A methionine sits midway along an exposed strand of the copper chaperone PCu(A)C from Chloroflexota, with other methionines close by. This protein is the target, and the binder is a nanobody whose CDR3 loop pairs with that strand.

Target sequence: MKRTVILLLSVMFLLGACGNKEGMEVSDIWARTSTQGTNSAVYFVIQNHTGMTDELIGAASDSAEAVEIHESRMEGDVMTMSRVSSVVLDPAAKVEFTPGGLHIMLVNLKQDLKAGDEIQVTLQFKNSPDITLTATAREATEMNMNN

Starting nanobody: QVQLVESGGGPVEAGGSLRLSCAASGRTFEVLAMAWFRQAPGKEREFLSVLFVTSELPSIADSVKGRFTMSRDPAKITVYLQMNGLKPEDTAVYYCAASRSGTLKLSKIEEYMDDWGQGTQVTVSS

Modelled complex:
């Protein structure tokens, strides 16, 4: 009887450990500080643990009038920042949303975002359920040191 | 429309430093890029630097690279031009400009600017 109980508990622990690596993993999510009526951005790292190619196709937040996926690029003497319809997420690929690259644009903020403020951001996928995350606002000067 | 107001200009001795500010107001959510230019007496307007406001990674003109840097205020649409090692040839009116374009060709960058400030004078004495 005691050995059977221990075995069942061990199986339960193993099942719990597997769940965290089978979906979309989002880490280091944050938003840049900005003022009402301006644009801001959300940054994060995302890794696809589903085992199948997926796509980030959109995002949502009540903090802005519109929410868009954007990419900044420099090629030769041409700078671009453009809306993209989707970001491909291959199995196990690690995709970074960073200043100067991919980002979620918060268009026309409804309220100020001050350092330490939290907003809800929902990420929308082609083949996976939506994920709602809390992004904490940071000052842009904290970002500048690493690029 | 976006209104741009430059500040921080004035007289400075050669070798000195100045920090220019440009505050944007109005429909600032339409602004995708902000830039600095200057115009010395008798010369054409010269591009200095530009950034996309959500990227904050500026492109700096070669003529001032290593001496000038550009940055943005984290809390508002205000950009700065930090100018170090100033020389008499840096004497000019300095302009802030804004663009609603998401595509900027640097060799023709002035053509993409939609709104301009009135300028601030920088005078570098020897």

Every structure and effect here comes from predicting complexes and comparing their interfaces, not from measurement. Numbering is sequential along each chain and follows no antibody scheme. Each mutant is made from the best design so far, called the template.

## Mutant 1

Problem: Does the L104F, S107G mutant hold on to the target more tightly?

Solution: Seemingly not; its predicted grip loosens. In CDR3, Phe104 keeps leucine's backbone hydrogen bond to target Met79 and adds packing on Met79 and Met81. Gly107, however, loses serine's hydrogen bonds to target Asp77, and binder Leu32 and Val50 lose their methionine contacts. These losses may outweigh the new packing.

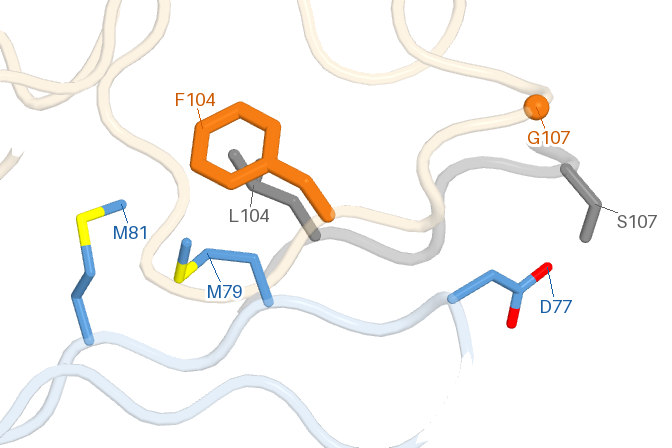
L104F and S107G near target Asp77, Met79 and Met81, with old side chains gray, new ones orange and target residues blue. The close-ups each come from a single predicted structure, whose polar contacts are dashed; the text counts only contacts that most of the models share.

## Mutant 2

Problem: True or false: F29R with F52H makes the nanobody a weaker binder.

Solution: True, it is predicted to be far weaker. In the template, CDR1 Phe29 rests against target Thr38 and Asn108, while CDR2 Phe52 covers target Met79, Thr80 and Met81. Polar replacements may disrupt this packing, but the mutant cannot be placed reliably.

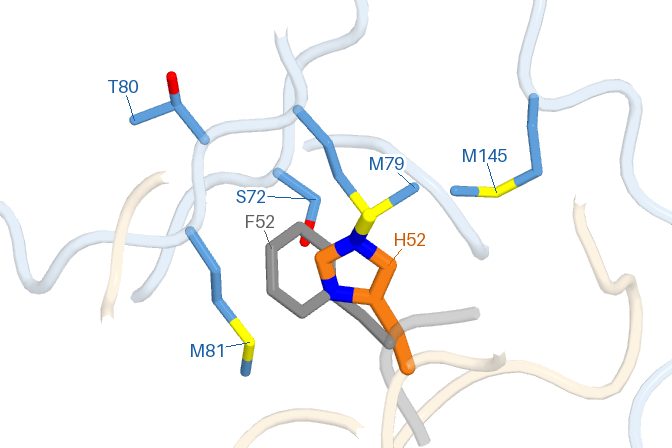
F52H near target Ser72, Met79, Thr80 and Met81.

## Mutant 3

Problem: Are F29M and S59K expected to increase affinity?

Solution: No; a decrease is expected. Binder Met29 touches target Gly37 and Asn108 but gives up phenylalanine's Thr38 contact and backbone hydrogen bond to Asn39. Framework bonds to target Ser34 and Thr35 also disappear. CDR2 Lys59 leans on target Met74, which serine only grazes, apparently without compensating.

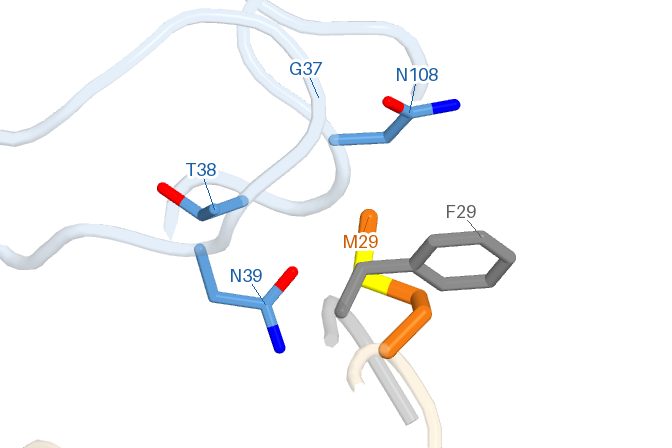
F29M near target Gly37, Thr38, Asn39 and Asn108.

## Mutant 4

Problem: Any binding penalty from L51M and K105Y?

Solution: None is predicted, and no bonus either, so the template stays. CDR2 Met51 just brushes target Met79, where leucine makes no lasting contact. CDR3 Tyr105 keeps lysine's packing on target Val78 but leaves Asp77, suggesting some freedom at this position.

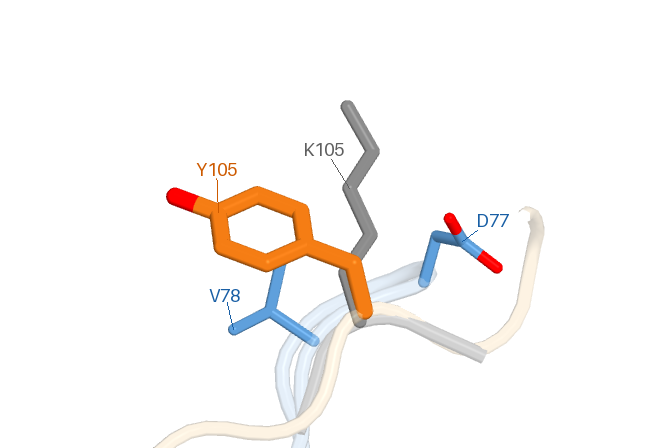
K105Y near target Asp77 and Val78.

## Mutant 5

Problem: How should the F29T, V50N mutant rank against the template?

Solution: Far below it in predicted binding. No dependable complex emerges. Threonine is probably too small to replace binder Phe29 against target Thr38 and Asn108, while asparagine puts a polar amide where CDR2 Val50 meets target Met79. Either edit could be responsible.

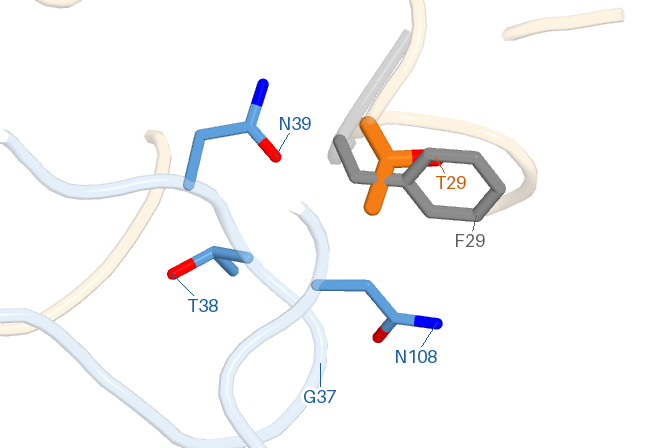
F29T near target Gly37, Thr38, Asn39 and Asn108.

## Mutant 6

Problem: Does the L106Q, S107N mutant hold the target more tightly?

Solution: Seemingly not; its modelled grip loosens. CDR3 Gln106 retains the backbone bond to target Asp77 but loses leucine's hydrophobic contact with Met79. Binder Asn107 drops serine's bonds to Asp77. As in mutant 1, losing Ser107 accompanies a setback, though neither case isolates it.

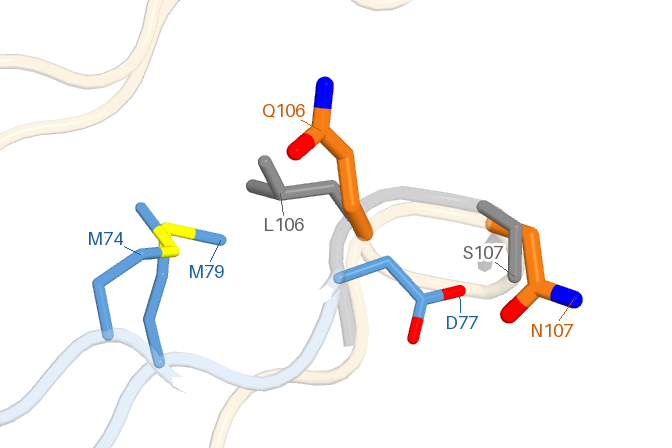
L106Q and S107N near target Met74, Asp77 and Met79.

## Mutant 7

Problem: True or false: E56D with K105T weakens binding.

Solution: False; predicted binding barely shifts, and neither edit is kept. CDR2 Asp56 preserves glutamate's salt bridge to target Arg32, so charge may matter more than length. Binder Thr105 only skims target Asp77 and Val78, suggesting that lysine's packing there contributes little in this template.

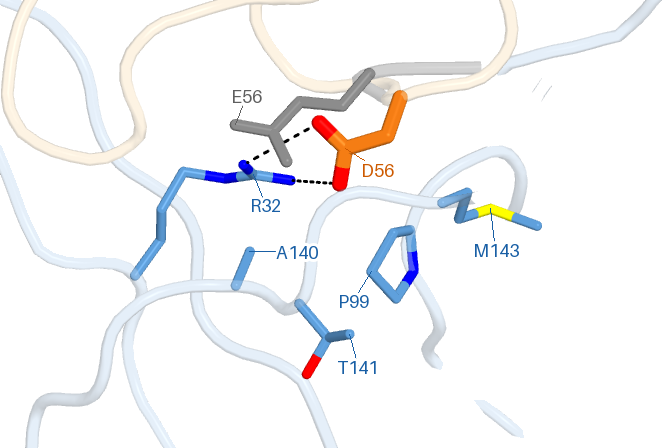
E56D near target Arg32, Pro99 and Met143.

## Mutant 8

Problem: Are L57M and P58Q expected to increase affinity?

Solution: Yes, an increase is expected, and both edits enter the template. In CDR2, Leu57 touches target Pro99 and Gly100, whereas the longer, flexible Met57 reaches target Ser72, Arg73, Met74 and Met79 while keeping Gly100. This broader packing plausibly helps. Binder Gln58 hardly meets the target, but removing proline may let the loop adjust.

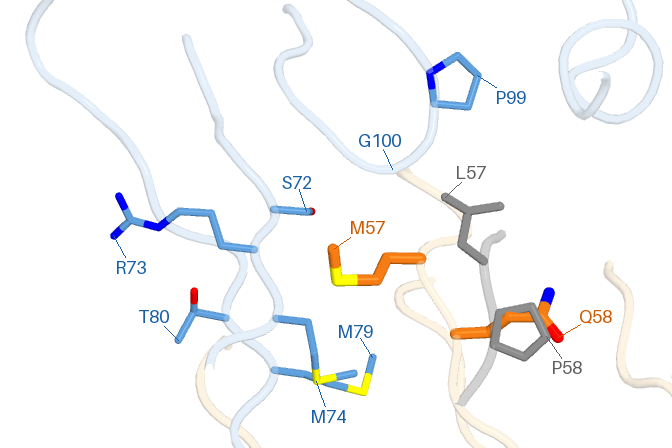
L57M and P58Q near target Ser72, Arg73, Met74, Met79 and Gly100.

## Mutant 9

Problem: Any binding penalty from T54V and S55T?

Solution: None; the prediction is a bonus, and both edits are kept. CDR2 Val54 retains threonine's packing on target Ser40, Ala41 and Met105 and adds Asn39, though a backbone bond to Tyr43 goes. A methyl in place of a hydroxyl may suit this partly nonpolar patch. Binder Thr55 trades serine's hydrogen bonds to target Ser72 and Gly100 for packing on His103.

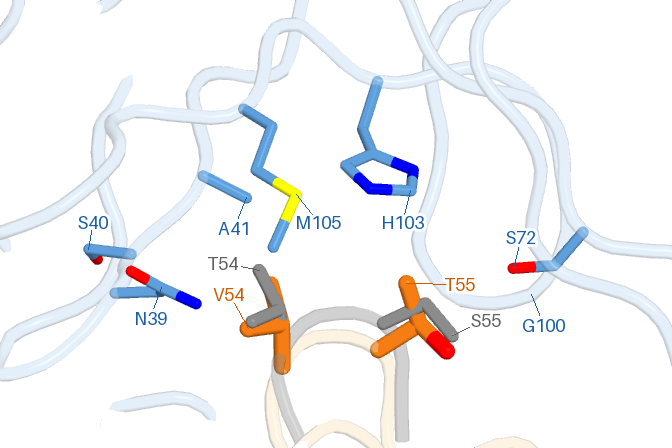
T54V and S55T near target Asn39, Ser40, Ala41, His103 and Met105.

## Mutant 10

Problem: Where should the L104P, L106F mutant rank against the template?

Solution: Far below it in computed binding. The template's CDR3 leucines bond through their backbones to target Met79 and Asp77. Proline is rigid and lacks an amide hydrogen, so it may distort this pairing, and phenylalanine may crowd it. Without a trustworthy pose, both ideas remain conjecture.

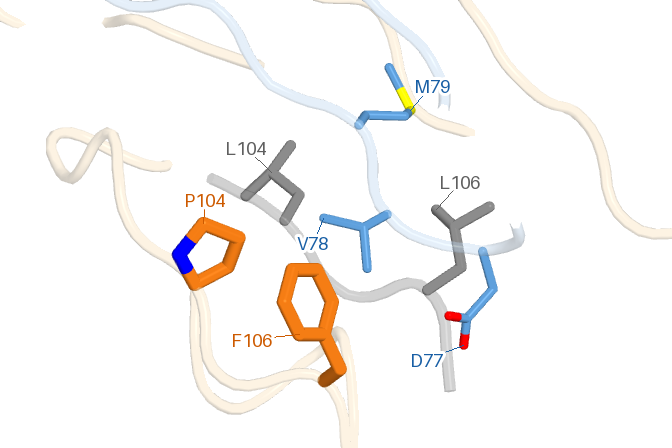
L104P and L106F laid onto the earlier design's pose, near target Asp77, Val78 and Met79.

## Mutant 11

Problem: Does the T103S, L104P mutant hold on more tightly?

Solution: Seemingly not; its predicted grip loosens greatly. CDR3 Ser103 loses most of threonine's contact with target Thr80, and binder Lys105 loses the salt bridge to target Asp77 that it makes in the current template. Binder Pro104 recurs in a large setback, yet it keeps a backbone bond to target Met79, so contacts explain the drop only partly.

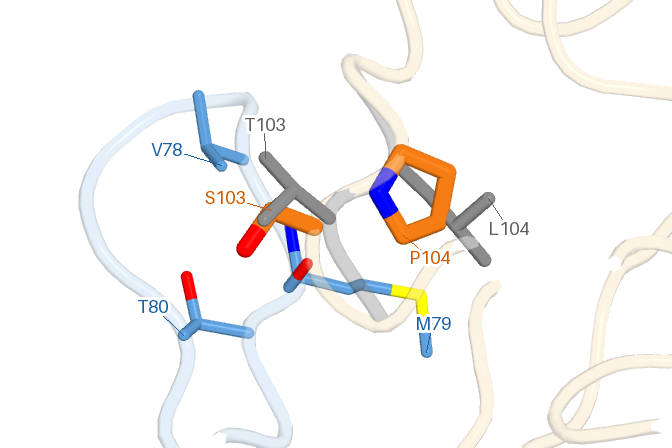
T103S and L104P near target Val78, Met79 and Thr80.

## Mutant 12

Problem: True or false: Q58T with K105V makes a weaker binder.

Solution: True, a much weaker one by prediction. Binder Val105 still touches target Val78 but cannot form lysine's salt bridge with Asp77. Unlike glutamine, binder Thr58 bonds to the backbone of target Met143 and Met145, while neighbouring CDR2 residues lose contacts with target Asn39, Met79 and Thr80. Engaging the target's tail may unsettle the main interface.

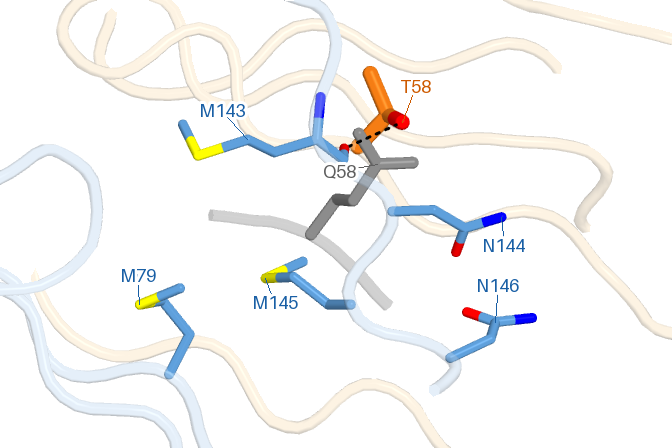
Q58T near target Met79, Met143, Asn144 and Met145.

## Mutant 13

Problem: Are T28L and Y112E expected to raise affinity?

Solution: Yes, a rise is expected, and both edits carry forward. CDR1 Leu28 settles against target Thr38, which the shorter threonine scarcely reaches. That may explain the gain, although CDR3 position 112, with no persistent target contact before or after, could act indirectly.

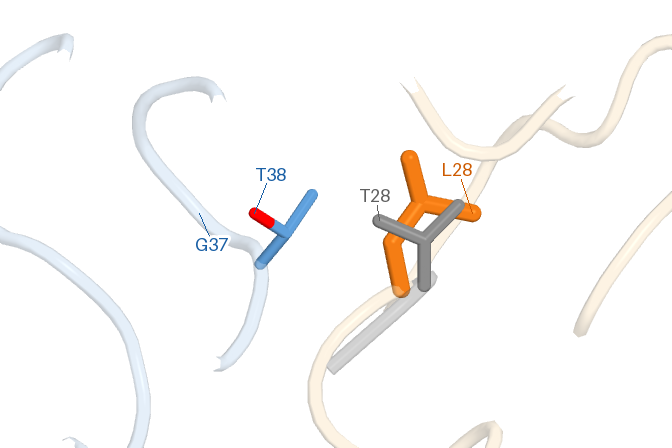
T28L near target Gly37 and Thr38.

## Mutant 14

Problem: Any binding penalty from F52D and S59N?

Solution: None; a bonus is predicted, and this mutant becomes the template. CDR2 Asp52 gives up phenylalanine's packing on target Met79 and Thr80, keeps Met81 and gains a hydrogen bond to target Ser72. Binder Ala33 and Leu104 gain methionine contacts, perhaps because the ring's removal lets them approach. Binder Asn59, like serine, only grazes the target.

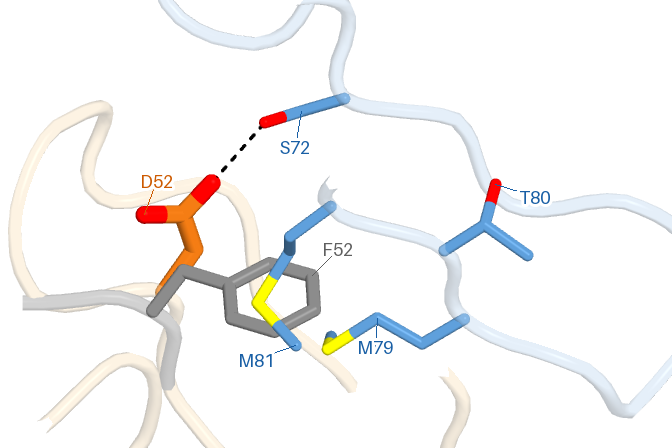
F52D near target Ser72, Met79, Thr80 and Met81.

## Mutant 15

Problem: How should the V54A, L104I mutant rank against the template?

Solution: Far below it in predicted binding. CDR2 Ala54 loses valine's packing on target Asn39, Ser40, Ala41 and Met105 and its backbone bond to Arg32, probably leaving a gap. CDR3 Ile104 keeps the backbone bond to target Met79 but no longer packs against it, so both edits may contribute.

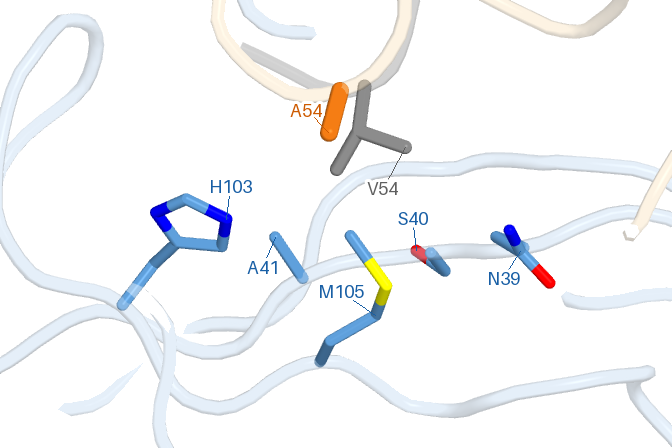
V54A near target Asn39, Ser40, Ala41, His103 and Met105.

## What the target favors

The best design is mutant 14, predicted to bind far better than the start, with a confidently modelled interface. It carries T28L, F52D, T54V, S55T, L57M, P58Q, S59N and Y112E.

Final nanobody: QVQLVESGGGPVEAGGSLRLSCAASGRLFEVLAMAWFRQAPGKEREFLSVLDVVTEMQNIADSVKGRFTMSRDPAKITVYLQMNGLKPEDTAVYYCAASRSGTLKLSKIEEEMDDWGQGTQVTVSS

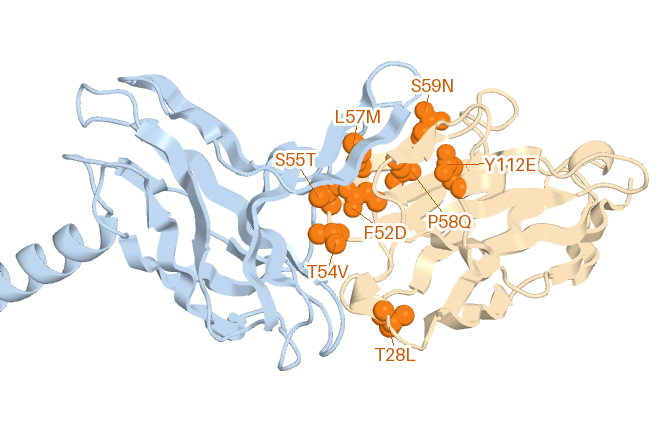
The final complex, with the target pale blue, the binder pale orange and side chains that differ from the start as orange spheres.

The predictions favor a CDR3 whose Gly102, Leu104 and Leu106 pair with the backbone of target Met81, Met79 and Asp77. In CDR2, they favor nonpolar Val50 and flexible Met57 against target Met79, Val54 filling the patch by target Ala41 and Met105, and Thr55 against target His103. Polar groups fit where they have partners: binder Asp52 with target Ser72, and either acid at binder position 56 with target Arg32. In CDR1, bulky Leu28 and Phe29 suit the surface around target Thr38 and Asn108.

Because the edits come in pairs, individual preferences are inferred. With that caution, the predictions argue against replacing binder Phe29, Leu104, Leu106 or Ser107, shrinking Val54, placing proline in the paired CDR3 strand, or drawing CDR2 toward the target's tail.